# Reshaping a minibinder's interface with a Bacteroidales HD domain protein

The starting design was a 93-residue helical minibinder set against an HD domain-containing protein from Bacteroidales.

Target sequence: MIDYQTIIQKYYPTNNRLRHILLEHSRSVTQKALRITQLHPELKANETFIEEAAMLHDIGIYLCNAPGIECLGNEPYICHGILGANLMRHEGLPEHARVCERHTGAGLTRTSIIEQNLPLPHRNFLPETIEEKIICYADKFFSKTHLDHEKTIEEAEQSISKFGAEELARFQIWHSLFAEKTL

Starting binder sequence: GLFDFLDDIDEFNESDFSPDERPYFQEVQYYVRLIRQAGRDLRDGKLDVDKISDALEKAYKLLAKVKDKPRLYRMARKVIRGLSLILYDAELE

The two are predicted to dock like this:
């Protein structure tokens, strides 16, 4: 298992509210992602990788302008995934970087980025592996502004629907695979 | 800041457009004001997300109407970016 705690300390060295938000959100996503894996052993998801990648998935937020969560950087918040991916590639963690850059919404397509004129590279950023999908799915249930609340499926769907029908449909497919009612 | 890409729209006024183009420019100006207010409302935790979502739908309709009008087309693209960024930032809530 990689030492993701040391990596987090490297980029978030100060015991402040931002580090608290990052850690609490990341732990919530990680716990849900691991529970999904444990409830669905047929998926054969890699639990060690899920723990590592889910804990690191938001590593780039300090570079962004989101003052409500103490992120005082200059980048648009939508960029936190690709910025985190850059950090993970610098750390020699290319598979963890994939999780970072593919977790926005229910994933972003090249077409959607162009149509919305988003400040992102014009390529697909879609979860592809089962682990990438599990982490992106789990992430939609936890906001950084309400750390103690896990969204209901209805709340998560309402939030995702604002990104468009394609993103909502993709999330609903994941929900059918990952919901707690298997067997 | 985050919406500085809208600032060049402020350099235009209605006299820069033909009479049949002016309603489209007025609609652009409304969306610029809406985006700037929404950025403030988001910081204060009082953003009306449905209003932004409705505005984005209308902005796509505007984009189609001004497809052959290069200045208005570029302005509509910038407005779509601004509205979309607000909706993605609302995900923090």

The binder rested mainly on its fourth helix. There, R77, I80, R81 and S84 met the target's I114–N117 stretch, while Y88 lay among target I78, T104, L108, L118 and F163. Near the helix's end, E91 formed a salt bridge with target K140, and L92 leaned on target Y77.

Every structure here was modeled, so each effect on binding is a prediction rather than a measurement.

## 1. Y88→M and L92→Q

This variant's affinity was estimated to be far lower than that of the starting design. On helix 4, Y88 had supplied an aromatic ring and a hydrogen bond to target Q116, and L92 a nonpolar partner for target Y77. The variant could not be placed reliably, so the loss of those interactions was only a plausible cause.

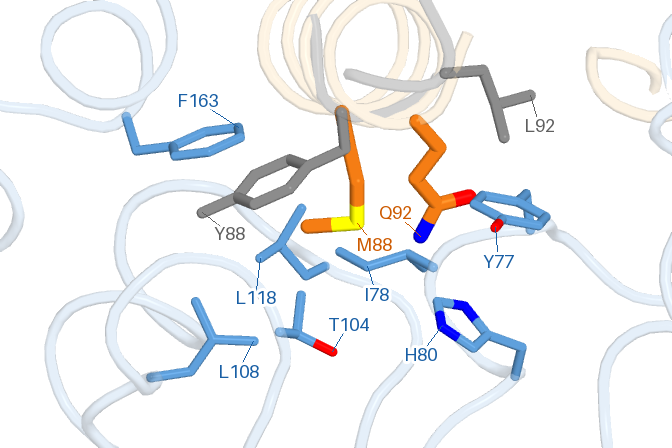
Y88→M and L92→Q overlaid on the earlier pose, with old side chains gray, new ones orange, and target residues including Y77, I78 and F163 blue. Here and below, any dashes link polar atoms that lie close in one sampled model; the text goes by what most predictions agree on, which may be fewer bonds.

## 2. R43→D and D89→A

These substitutions were predicted to leave the binder better able to bind the target. Position 43, on helix 2, stayed against target P67 despite its reversed charge. On helix 4, D89 had grazed target Y77 and I78, while alanine grazed only Y77. Removing a carboxylate beside nonpolar groups may have helped, but the contacts offered little explanation. Both substitutions were carried forward.

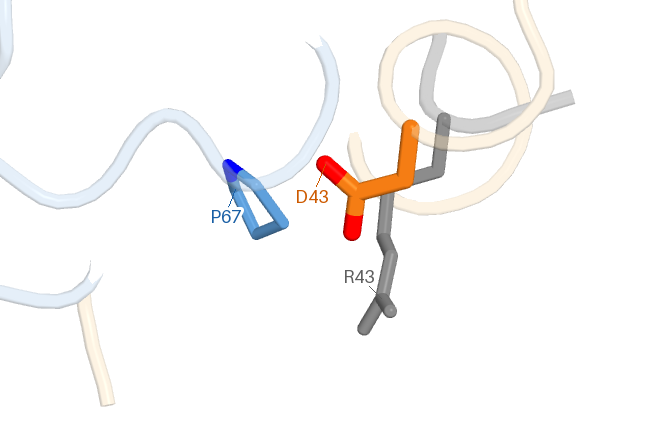
R43→D beside target P67.

## 3. Y88→N and L92→Y

With this pair, computed binding came out much weaker than for the running best. N88 still reached target I78 and F163, but lost tyrosine's contacts with T104 and L108 and its hydrogen bonds to Q116 and E167. The larger Y92 added contacts with target A66 and G68, plus hydrogen bonds through its backbone. Those additions apparently could not offset a small, polar residue at 88, although neither substitution was tested alone.

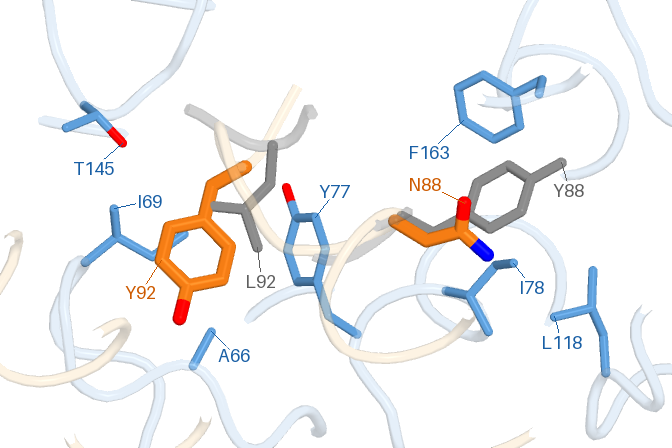
L92→Y and Y88→N among target A66, I69, Y77, I78 and F163.

## 4. D50→R and L92→H

For this variant, binding was expected to fall sharply. D50, on helix 3, had formed a salt bridge with target K162, which arginine would tend to repel. Histidine put a polar ring where L92 had met target I69 and Y77. Either change could have hurt, and no dependable pose emerged to distinguish them.

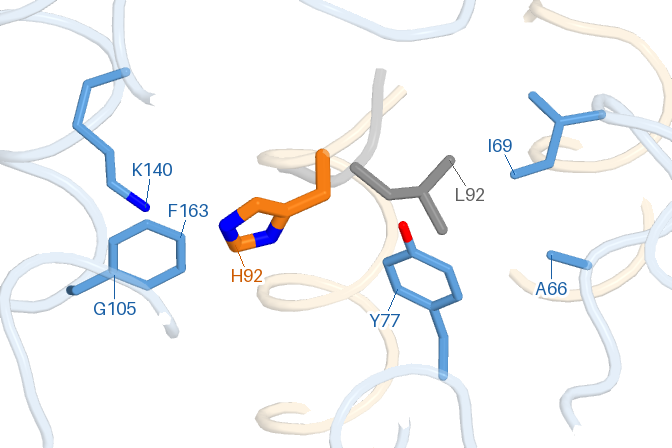
L92→H overlaid on the earlier pose, near target I69, Y77 and F163.

## 5. S84→T, L85→A and E93→G

Introduced into the running best, these substitutions produced a large predicted loss in binding. On helix 4, T84 touched target Q116 and L118 but lacked serine's hydrogen bond to Q116, and A85 no longer reached target P119. At the binder's tail, G93 lost the backbone hydrogen bonds to target S143 and K144, perhaps through glycine's flexibility. Binder R77 and Y88 also lost hydrogen bonds, so the cost may have been widely shared.

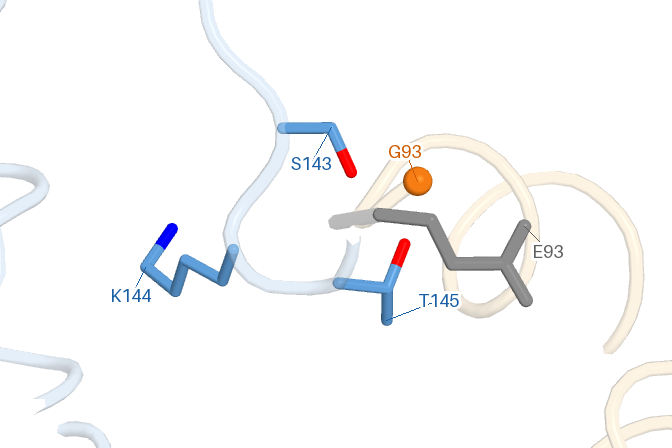
E93→G beside target S143, K144 and T145.

## 6. Y88→L and E93→K

This variant's affinity was estimated to be far below that of the running best, and its placement was uncertain. Leucine kept position 88 nonpolar but could not reproduce tyrosine's hydrogen bonds to target Q116 and E167. Lysine brought positive charge to a tail that had bonded to target K144, so repulsion may have contributed.

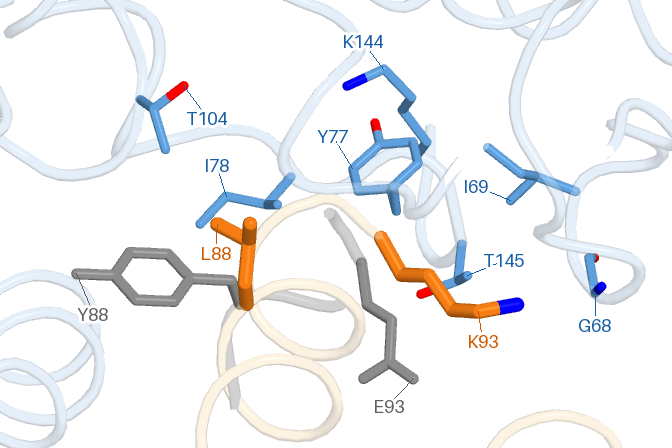
Y88→L and E93→K overlaid on the earlier pose, near target I78, T104 and K144.

## 7. E93→A

This substitution was predicted to leave the binder better able to bind the target. The tail gave up its hydrogen bond to target S143, but kept the backbone bond to K144 and settled against Y77. Binder Y88 also gained packing with target Q116, and binder L92 with target F163. A small methyl group probably suited the neighboring aromatic ring without loosening the chain as glycine might. A93 joined the running best.

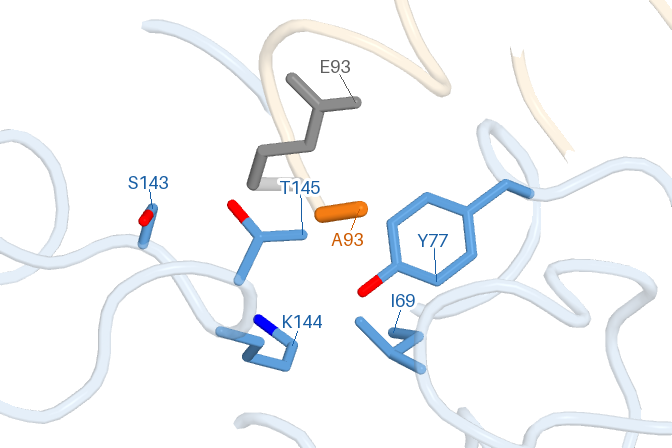
E93→A with target Y77, S143 and K144.

## 8. L85→M and L92→A

With these substitutions, modeled binding came out about equal to that of the running best. The longer M85 reached target P76 as well as P119. A92 surrendered leucine's contacts with target Y77, H80 and F163, but its backbone bonded to K144, and binder A89 now rested against target Y77. Gains and losses may have balanced. Neither substitution was kept from this variant.

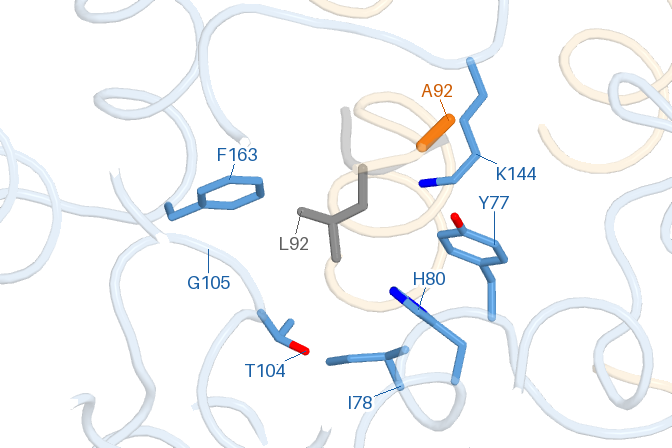
L92→A near target Y77, H80, K144 and F163.

## 9. Y60→F and S84→A

For this pair, binding was expected to drop steeply. Each substitution removed a hydroxyl. Y60, on helix 3, had only brushed target E115 and Q116, and S84 had brushed target Q116 and L118. The variant adopted a different pose, with F60 against target Q172 and I173 and A84 against target L177. The hydroxyls may have favored the original placement, though their light contacts did not explain so large an effect.

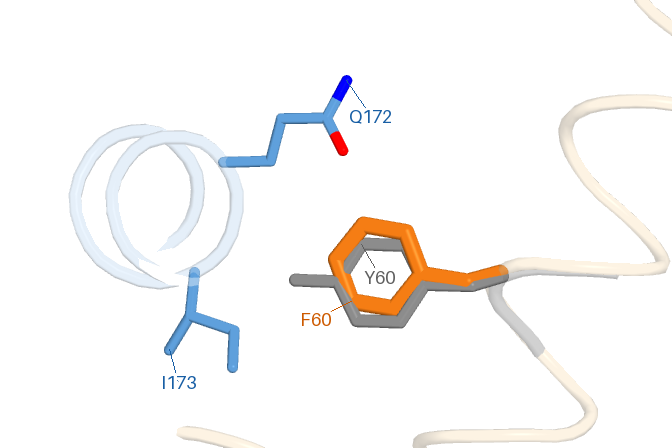
Y60→F near target Q172 and I173, with the old binder overlaid on the new pose.

## 10. S53→V

Introduced alone, S53→V produced a large computed loss in binding and left the pose unresolved. Serine, on helix 3, had made only glancing contact with target K162, so no lost interaction accounted for the result. Valine is bulkier and branches close to the backbone, and it may have fitted this spot in the helix poorly.

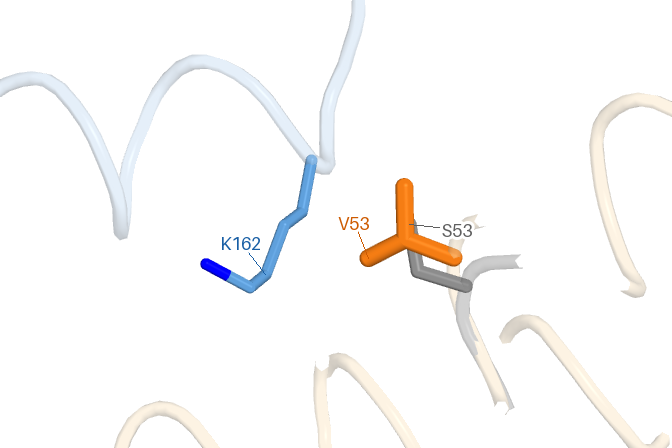
S53→V beside target K162.

## 11. S53→V and S84→A

This variant's affinity was estimated to be much lower than that of the running best, with no trustworthy placement. Both serines had lain at the edge of contact, S53 by target K162 and S84 by target Q116 and L118. Because S53→V had been damaging alone, the result said little about alanine at 84.

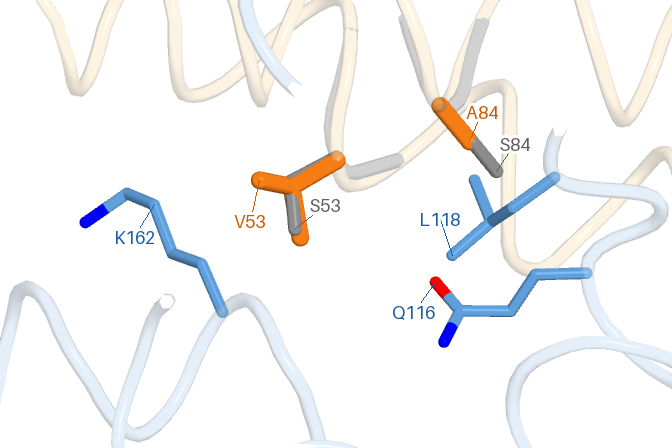
S84→A and S53→V overlaid on the earlier pose, with target Q116, L118 and K162.

## 12. R77→I, L87→K and L92→F

These helix 4 substitutions were predicted to leave the binder far less able to bind. Isoleucine could not replace arginine's hydrogen bonds to the backbone of target I114 and E115. Lysine put a positive charge where L87 had lain against target K162 and F163, and phenylalanine may have crowded the space beside target Y77 and H80. Without a reliable pose, all three remained suspects.

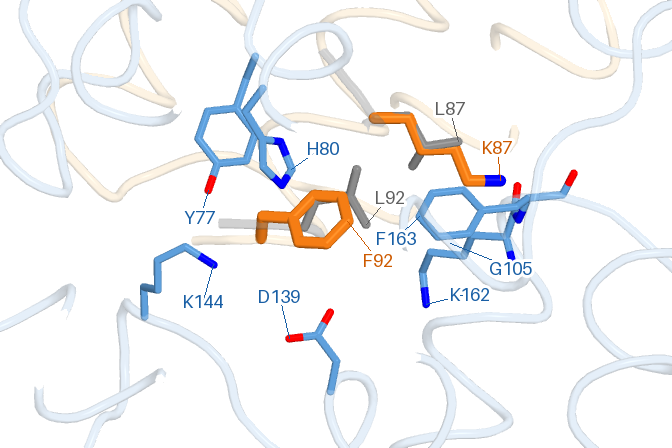
L92→F and L87→K overlaid on the earlier pose, near target Y77, H80, K162 and F163.

## 13. I80→F, L85→E and L87→Y

With this trio, predicted binding came out far weaker than for the running best, and no convincing pose was found. Larger rings replaced I80, against target Q116, and L87, against target K162 and F163. Glutamate brought charge to the nonpolar contact with target P119. Crowding or the cost of burying that charge could have been responsible.

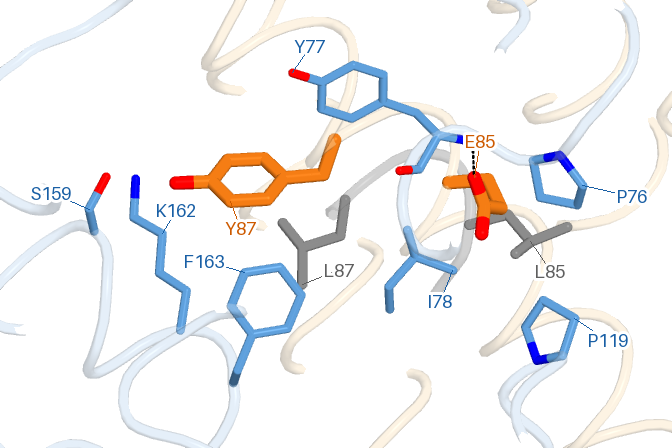
L85→E and L87→Y with target P76, P119, K162 and F163.

## 14. E91→H

For E91→H, binding was expected to fall heavily. In the running best, this helix 4 glutamate had hydrogen-bonded to target S159 and lain along K162 and F163. Histidine's contacts could not be established, but a mostly neutral ring probably matched the nearby hydroxyl and lysine less well than a flexible, negative side chain.

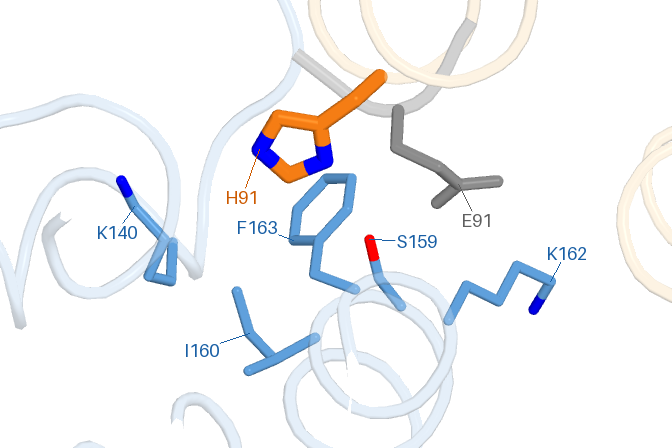
E91→H overlaid on the earlier pose, near target K140, S159, K162 and F163.

## 15. I80→S

Introduced into the running best, I80→S produced a large predicted loss in binding. Isoleucine had pressed against target Q116, whereas the short, polar serine made no lasting contact. Nonpolar bulk at this point on helix 4 seemed important, perhaps because it supported the glutamine's side chain.

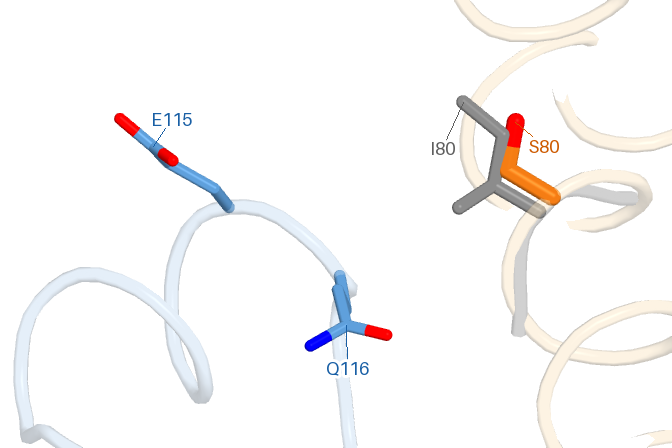
I80→S beside target E115 and Q116.

## 16. L56→K, L85→M and L87→I

This variant's affinity was estimated to be higher than that of the running best. On helix 3, L56 had made no consistent contact, but lysine's long side chain donated a hydrogen bond to target Q116. Nearby, binder Y60 gained one to the backbone of target E115. M85 spanned target P76 and P119, while I87 preserved the contacts with target K162 and F163.

Binder Y88 lost its packing with target T104 and Q116, but the additions apparently outweighed that. No single substitution could be credited, and all three were carried forward.

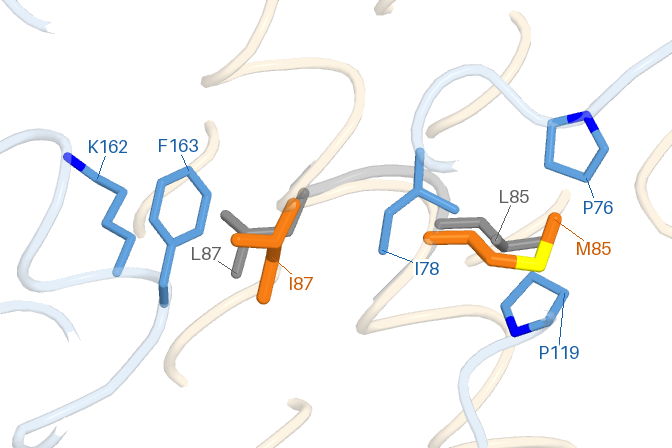
L85→M and L87→I with target P76, P119, K162 and F163.

## 17. R77→N, R81→N and L92→S

These substitutions were predicted to leave the binder much less able to bind the target. N77 lost arginine's hydrogen bonds to the backbone of target I114 and E115 and only skimmed N117. N81 kept a bond to the backbone of target N117, but lost the one to its side chain and the contact with P119. S92 retained target Y77 while losing I78, H80 and F163. Shorter side chains seemed to have thinned the interface along helix 4.

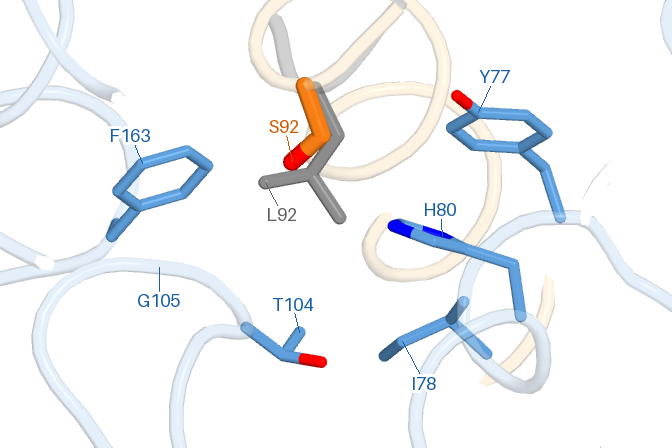
L92→S near target Y77, I78, H80 and F163.

## The final design

Variant 16 was the best overall, with predicted binding far stronger than at the start and a confidently modeled interface. It carried R43→D, L56→K, L85→M, L87→I, D89→A and E93→A.

Final binder sequence: GLFDFLDDIDEFNESDFSPDERPYFQEVQYYVRLIRQAGRDLDDGKLDVDKISDAKEKAYKLLAKVKDKPRLYRMARKVIRGLSMIIYAAELA

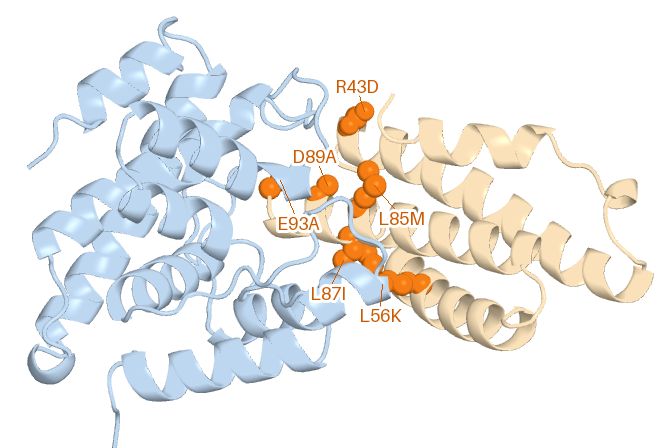
The final complex, with the target pale blue, the binder pale orange, and side chains that differ from the start as orange spheres.

## What this target wants from a binder

The predictions favored a helix with long hydrogen-bond donors at one end and largely nonpolar packing toward the other. Binder R77 and R81 held the target's I114–N117 stretch, supported by nonpolar I80 and by K56 and Y60 from the adjacent helix. Binder Y88 set its ring among target I78, L108, L118 and F163 and bonded to E167, while acidic binder E91 paired with target S159 and K162.

Around these, the models favored methionine or leucine at binder position 85, isoleucine or leucine at 87, and alanine at 93. D43 and A89 were favored as a pair. Leucine suited 92, although alanine was tolerated alongside M85.

The clearest things to avoid, each tested alone, were valine at 53, serine at 80 and histidine at 91. Replacing Y88, S84 or the arginines at 77 and 81, or putting positive charge near target K162, also went with much weaker predicted binding, though always in combination with other substitutions.